User: What surface does the binder cover on this target, a CdiI immunity protein domain-containing protein from Actinomycetota?

Target: MRNVDEASELTHFLSVYYGEDFETWWSGLDQYLDDDPPEDQQELIQEIEHVLADRTRTDEQLGDLLESRGFYGYLSDTPGGYRGWLEEIARRVRAHLADA

Starting binder: MSFKELAREFYRRLKEEGEKRGAKVYFKANLRPRRDGEEYTLFVYFAIRIRREGGYRTDRWFFKADVESEEEAKELLEELFEDFLEFIQ

A model of the two together, with the target as the first chain:
């Protein structure tokens, strides 16, 4: 049954918290930090950093990547586009782990 | 029953079964119109997490398929649901 490209924590994060019906760009992250353990949170940071390491990837290409992993939405109001959003997610998750 | 209502009911049932086994279940299913407007893409994500000493054990599944109708999407979702339920049980 596994039609898995990665079955990764980024796919988990996007599919569960940003796959539909999210209220704000940040409410999904708040739920994730409440619901998911630190080990997975660290994995999410690592995967985001890997994605962002390709500095040639345009914001449109980032959007396509995120959609392919379960993200559903249109990013129009977040400063810095998808790249800025992902950077801030990683920053907030890292800060959360440091305070735990 | 609409696709969304069906997905919501399946999540409730999978979550209930997971709780009987001390596991946390994640389940999301989305039906998205394709850009050409003629077909849909079905996304289904399932994960089960069991707390163990030293952390968690997590199994994750991600399913993506092009479908021609909401009815086809519901038929696939029913098949996936039966597979996921069997996995938990």
């Amino acid at each position: 049954m596994r039609n898995v490209d990665e079955a990764s924590e980024l796919t988990h994060f996007l599919s569960v918290y940003y796959g539909e019906d999210f209220e704000t760009w940040w409410s999904g992250l708040d739920q994730y930090l409440d619901d998911d353990p630190p080990e997975d949170q660290q994995e999410l940071i690592q995967e985001i950093e890997h994605v962002l390491a390709d500095r040639t990837r345009t914001d449109e290409q980032l959007g396509d990547l995120l959609e392919s992993r379960g993200f559903y939405g249109y990013l129009s109001d977040t400063p810095g586009g998808y790249r800025g959003w992902l950077e801030e997610i990683a920053r907030r998750v890292r800060a959360h782990l440091a305070d735990a | 029953m609409s696709f969304k209502e069906l997905a919501r009911e399946f999540y409730r049932r999978l979550k209930e079964e997971g709780e009987k086994r001390g596991a946390k279940v994640y389940f999301k299913a989305n039906l998205r119109p394709r850009r050409d407007g003629e077909e849909y893409t079905l996304f289904v994500y399932f994960a089960i997490r069991i707390r163990r000493e030293g952390g968690y054990r997590t199994d994750r599944w991600f399913f993506k398929a092009d479908v021609e109708s909401e009815e086809e999407a519901k038929e696939l979702l029913e098949e996936l649901f039966e597979d996921f339920l069997e996995f938990i049980q």

Reply: The 89-residue binder lays three strands across the target's helical His12, Ser15 and Val16, reaching acidic Asp36 and Asp40 and a loop around Tyr72. All structures and binding outcomes here are computed, not measured.

User: Summarise how Arg35Gln + Arg49Ala + Lys64Gln affects binding.

Reply: Greatly reduced binding is predicted, with no reliable pose. Binder Arg35 pairs with target Asp64, and Arg49 with Asp36 and Asp40, while Lys64 only grazes Ser68. Removing positive charges probably costs attraction to this acidic surface.

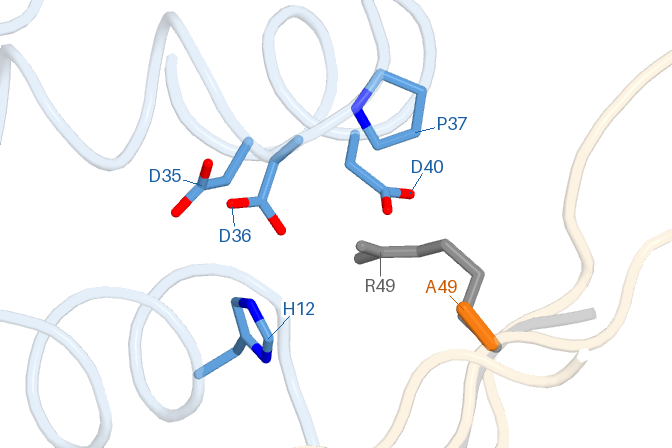
Arg49Ala overlaid on the parent pose near target Asp36, Pro37 and Asp40, with the old side chain gray, the new orange and target residues blue. These views use one predicted model apiece and draw its polar contacts as dashes; the text follows the consensus of the predictions, so the two can differ.

User: What does Tyr26Leu + Arg35Gly do to the complex's strength?

Reply: It weakens it sharply in the prediction, leaving the pose uncertain. Binder Tyr26 rests against target His12 and Val16 and hydrogen-bonds to Asp36. Leucine cannot make that bond, and glycine cannot keep Arg35's salt bridge.

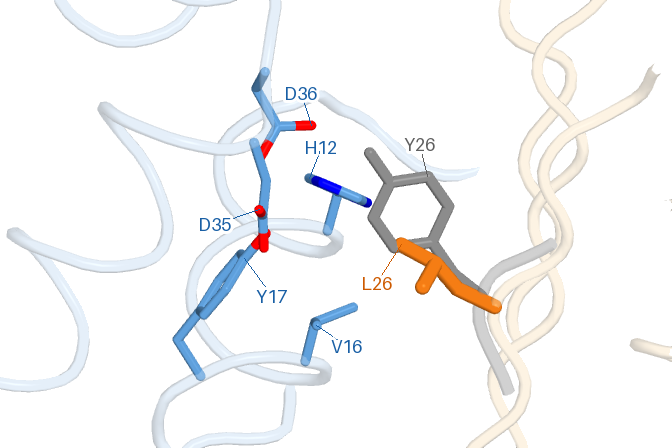
Tyr26Leu near target His12, Val16 and Asp36.

User: Tell me what Arg32Met + Gly54Pro does to affinity.

Reply: It lowers predicted affinity. Methionine still touches target Tyr72 but lacks Arg32's hydrogen bonds to the Gly70 and Phe71 backbone, a plausible cause. Binder position 54 stays clear of the target.

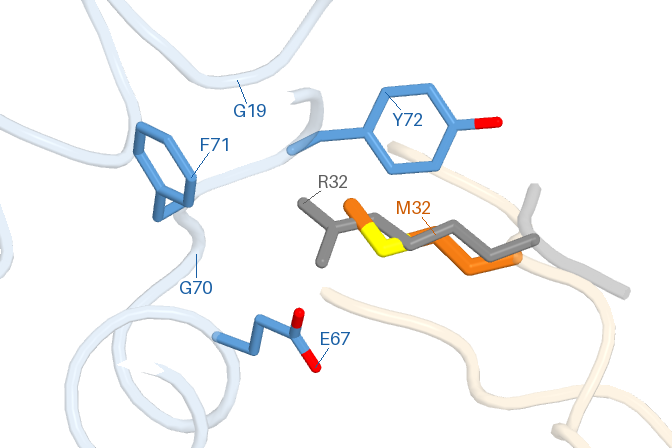
Arg32Met near target Gly70, Phe71 and Tyr72.

User: Might Ala29Asp + Tyr45Ile bind more poorly?

Reply: Yes, far poorer binding is expected, without a dependable pose. Binder Tyr45 covers target Thr11, His12, Ser15 and Val16 and hydrogen-bonds to His12. Isoleucine is smaller and nonpolar, while Asp29 may repel nearby target Glu20.

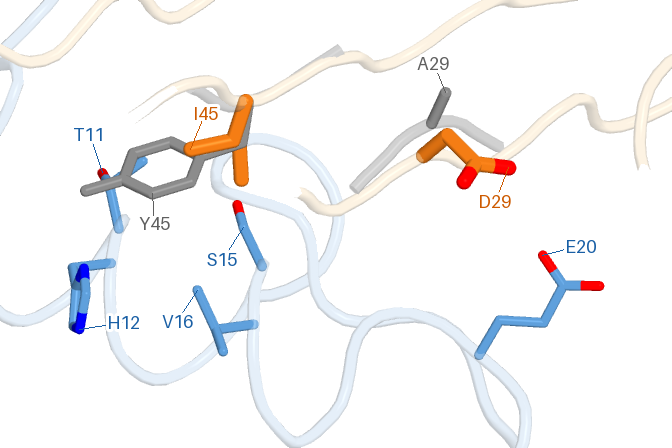
Tyr45Ile + Ala29Asp overlaid on the parent pose near target His12, Val16 and Glu20.

User: Does the binder attach better after Lys24Glu + Arg49Tyr + Arg60Leu?

Reply: No, it is predicted to attach far less well, with no clear placement. Binder Arg60's salt bridges to target Glu9, Asp40 and Glu43 become impossible, as do Arg49's. Glu24 also puts negative charge where lysine bonds to target Asp35's backbone.

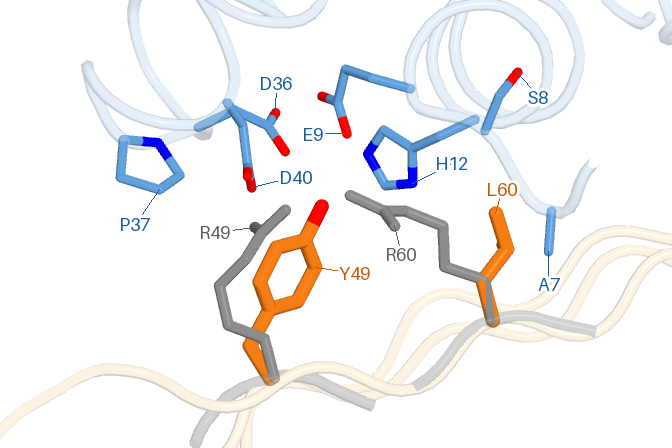
Arg60Leu + Arg49Tyr overlaid on the parent pose near target Glu9, Asp36 and Asp40.

User: Summarise the consequence of Tyr45Trp + Arg60Glu.

Reply: Much weaker predicted binding, and no trustworthy pose. Binder Glu60 would face the acids that attract arginine, and tryptophan may fit poorly in Tyr45's place against the target helix.

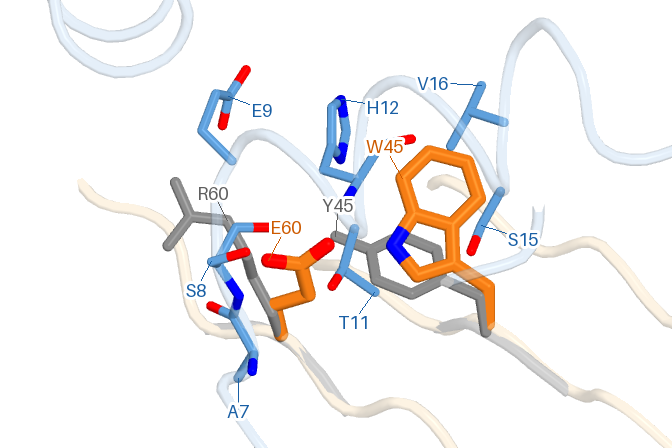
Arg60Glu + Tyr45Trp overlaid on the parent pose near target Glu9, His12 and Ser15.

User: What does Tyr26His + Tyr45Met + Ala47Ser do to the complex?

Reply: It weakens the modelled complex. Binder His26 keeps target His12 and Val16 but loses Asp36; Met45 loses Val16 and the His12 hydrogen bond. Ser47 bonds to His12 instead, apparently too little to replace the tyrosines.

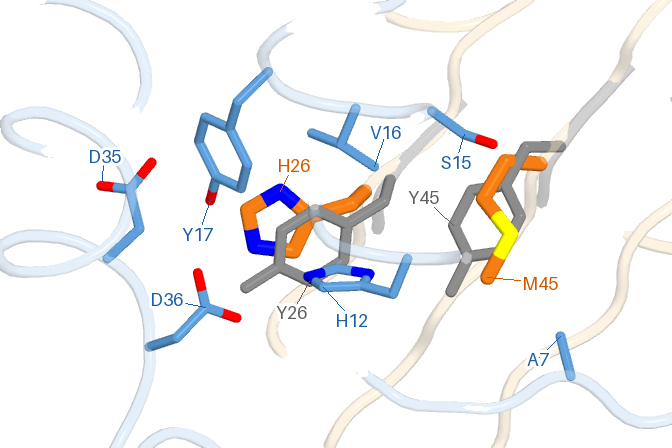
Tyr45Met + Tyr26His near target His12, Val16 and Asp36.

User: Tell me how Tyr26His + Arg60Met changes affinity.

Reply: Predicted affinity falls steeply, and the pose is unresolved. His26 also appears in the previous, milder loss, so suspicion falls on uncharged Met60, which cannot pair with the target's acids.

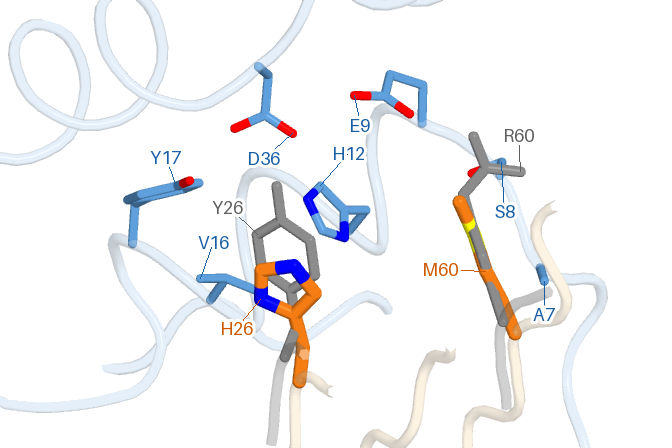
Arg60Met + Tyr26His near target Glu9, His12 and Asp36.

User: Might Arg60Lys + Leu76Ile bind more poorly?

Reply: No, it should bind better by the prediction, and becomes the parent sequence. Binder Lys60 gives up target Asp40 and Glu43 but keeps the Glu9 salt bridge, touches His12 and bonds backbone to backbone with Ala7. Ile76 newly meets target Arg2, and binder Phe63 reaches Val4. A better grip on the target's N-terminal loop may explain the gain.

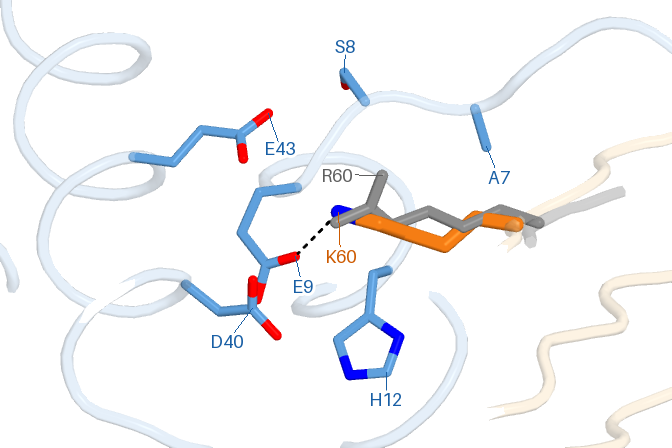
Arg60Lys near target Ala7, Glu9 and His12.

User: Does Arg32Glu + Arg49Gln improve attachment?

Reply: No, computed attachment is far worse, with no settled pose. Glutamate cannot donate binder Arg32's hydrogen bonds to the target backbone, and Gln49 removes positive charge beside target Pro37.

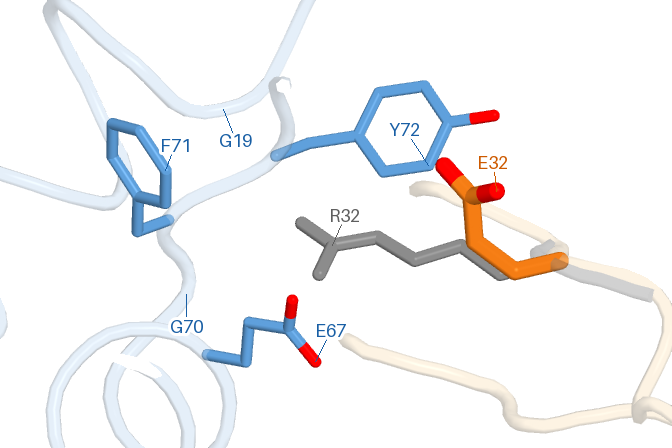
Arg32Glu overlaid on the parent pose near target Gly70, Phe71 and Tyr72.

User: Summarise the effect of Lys24Arg + Arg32Ala.

Reply: Reduced binding is predicted. Binder Arg24 gains a salt bridge with target Asp35, but Ala32 loses the backbone bonds and scarcely reaches Tyr72, which seems to matter more.

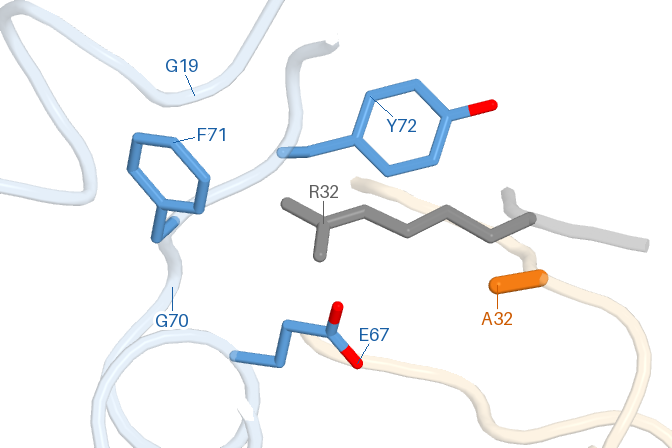
Arg32Ala near target Gly70, Phe71 and Tyr72.

User: What does Arg32Thr + Phe63Val do to the complex?

Reply: It greatly weakens it in the model. Threonine appears too short to bond to the target's Gly70 loop. Binder Val63 keeps target Val4 but loses Asn3, and Tyr26's bond to target Asp36 disappears.

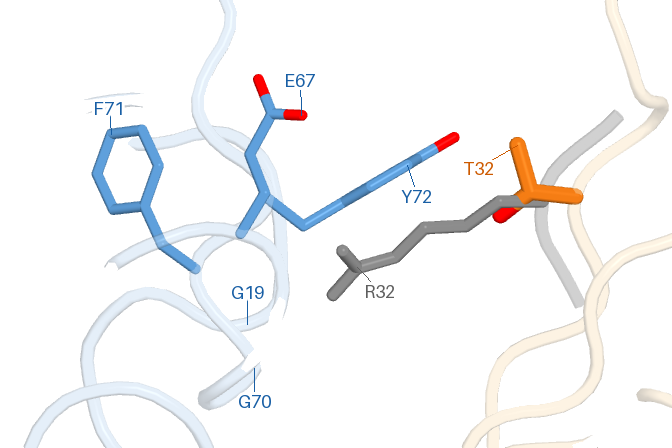
Arg32Thr near target Gly70, Phe71 and Tyr72.

User: Tell me what Asn30Gln + Ala65Glu does to affinity.

Reply: It raises predicted affinity, giving a new parent sequence. Binder Asn30 only brushes target Gly19 and Glu20; the longer glutamine lies against Gly19 and Tyr72 and bonds to Gly70's backbone, while Arg32 switches from Gly70 to Glu67. Glu65 has no stable contact here, so glutamine's reach is the likelier cause.

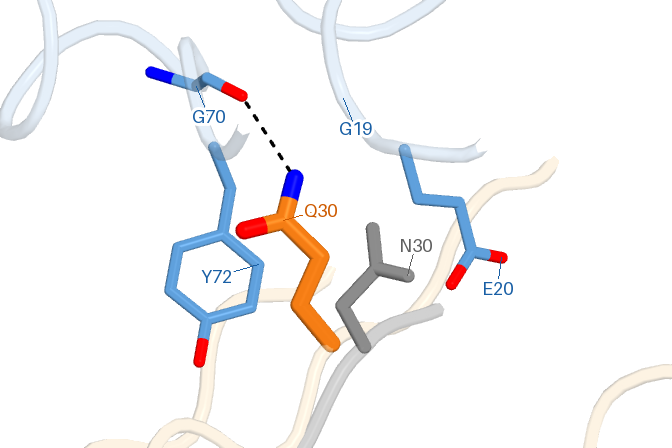
Asn30Gln near target Gly19, Gly70 and Tyr72.

User: Might Lys28Asn + Leu42Ile + Trp61Tyr bind more poorly?

Reply: No, better binding is expected, and this becomes the parent sequence. Binder position 28 moves from target Val16 to Ser15, Tyr61 keeps Val4 and Glu6 but loses Asp5, and position 42 stays off the interface. These contacts do not explain the gain.

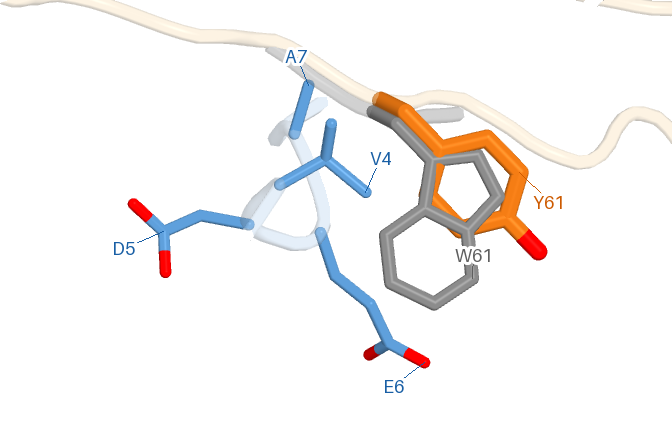
Trp61Tyr near target Val4, Asp5 and Glu6.

User: Does the binder attach better after Tyr45Arg + Lys64Ser + Glu79Ala?

Reply: No, predicted attachment is far poorer, and its placement doubtful. Binder Arg45 puts a flexible, charged chain where a ring covers the target helix, and Ala79 cannot keep the salt bridge to target Arg2. Lys64 has little contact to lose.

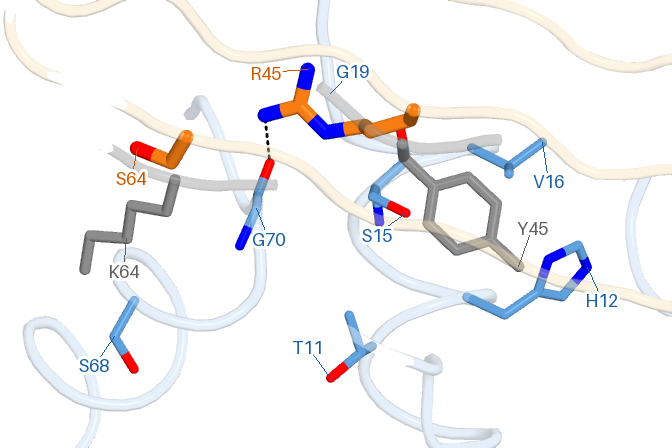
Tyr45Arg + Lys64Ser near target His12, Ser15 and Ser68.

User: Summarise the consequence of Arg32Ala + Arg49Thr + Lys60Arg.

Reply: Much lower predicted binding. Binder Arg60 regains target Asp40 and Glu43, but Ala32 loses the Glu67 backbone bond, and Thr49 loses Asp35, Asp36 and Pro37. The restored salt bridges apparently cannot compensate.

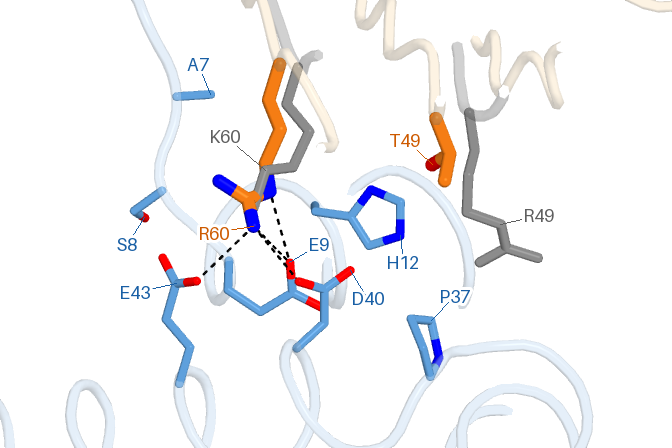
Lys60Arg + Arg49Thr near target Glu9, Pro37, Asp40 and Glu43.

User: What does Phe62Tyr + Glu79Leu do to the complex?

Reply: Nothing notable in the prediction, so the parent sequence stays. Binder Tyr62 keeps phenylalanine's contacts with target Asp5, Glu6 and Ala7. Leu79 loses the Arg2 salt bridge, suggesting that it is dispensable and that Tyr45Arg matters more in the earlier step with Glu79Ala.

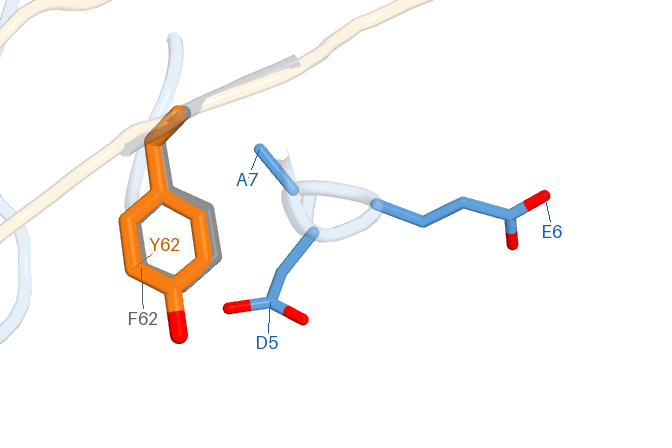
Phe62Tyr near target Asp5, Glu6 and Ala7.

User: Tell me how Phe43Met + Arg52Glu changes affinity.

Reply: Computed affinity drops. Binder Phe43 lies against target Arg69 and Gly70, whereas methionine touches Ser68 instead. A flat ring may suit this spot better, though Glu52, while making no steady contact, also adds negative charge against an acidic target.

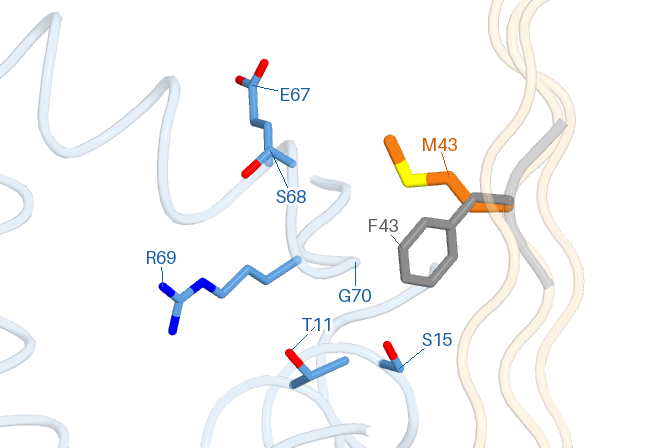
Phe43Met near target Ser68, Arg69 and Gly70.

User: Might Gln30Ala + Lys60Gly bind more poorly?

Reply: Yes, much poorer binding is expected. Binder Ala30 loses the bonds to target Gly19 and Gly70. Gly60 keeps the Ala7 backbone bond but loses Glu9 and His12, suggesting that backbone pairing alone is insufficient.

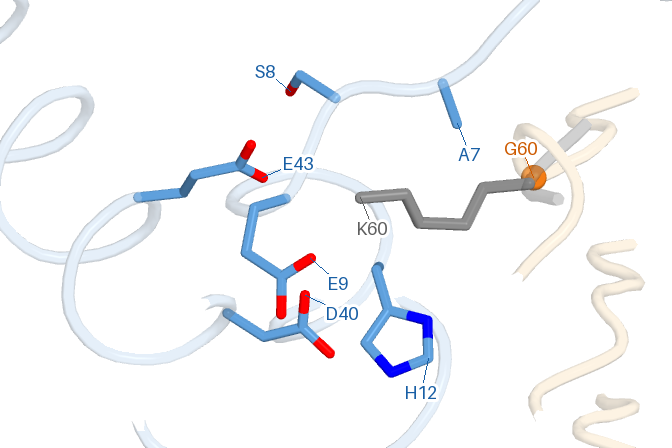
Lys60Gly near target Ala7, Glu9 and His12.

User: Which design is best overall?

Reply: The one carrying Arg60Lys + Leu76Ile, Asn30Gln + Ala65Glu and Lys28Asn + Leu42Ile + Trp61Tyr. It has a confidently modelled interface and is predicted to bind far better than the start.

Final binder: MSFKELAREFYRRLKEEGEKRGAKVYFNAQLRPRRDGEEYTIFVYFAIRIRREGGYRTDKYFFKEDVESEEEAKEILEELFEDFLEFIQ

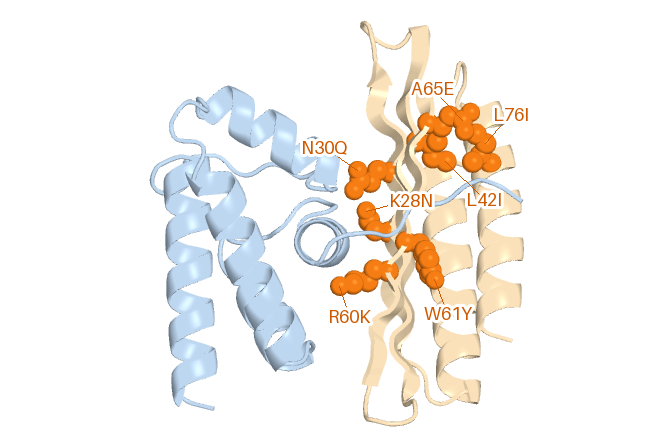
The final complex, with the target pale blue, the binder pale orange and changed side chains as orange spheres.

User: What does this target want from a binder?

Reply: The predictions favor tyrosines at binder positions 26 and 45, covering target His12 and Val16 while hydrogen-bonding to Asp36 and His12. They favor positive side chains facing acids: Arg49 at Asp36 and Lys60 at Glu9. Long hydrogen-bond donors, Gln30 and Arg32, suit the target backbone at Gly19, Gly70 and Glu67, with Phe43's ring alongside.

Aromatic residues at binder positions 61 to 63 hold the target's N-terminal loop, helped by Ile76. Position 62 appears to accept phenylalanine or tyrosine, and 79 to tolerate leucine.

The predictions disfavor shortening 30 or 32, replacing the central tyrosines, and removing positive charge at 32, 49 or 60. Because every step combines mutations, each individual preference remains an inference.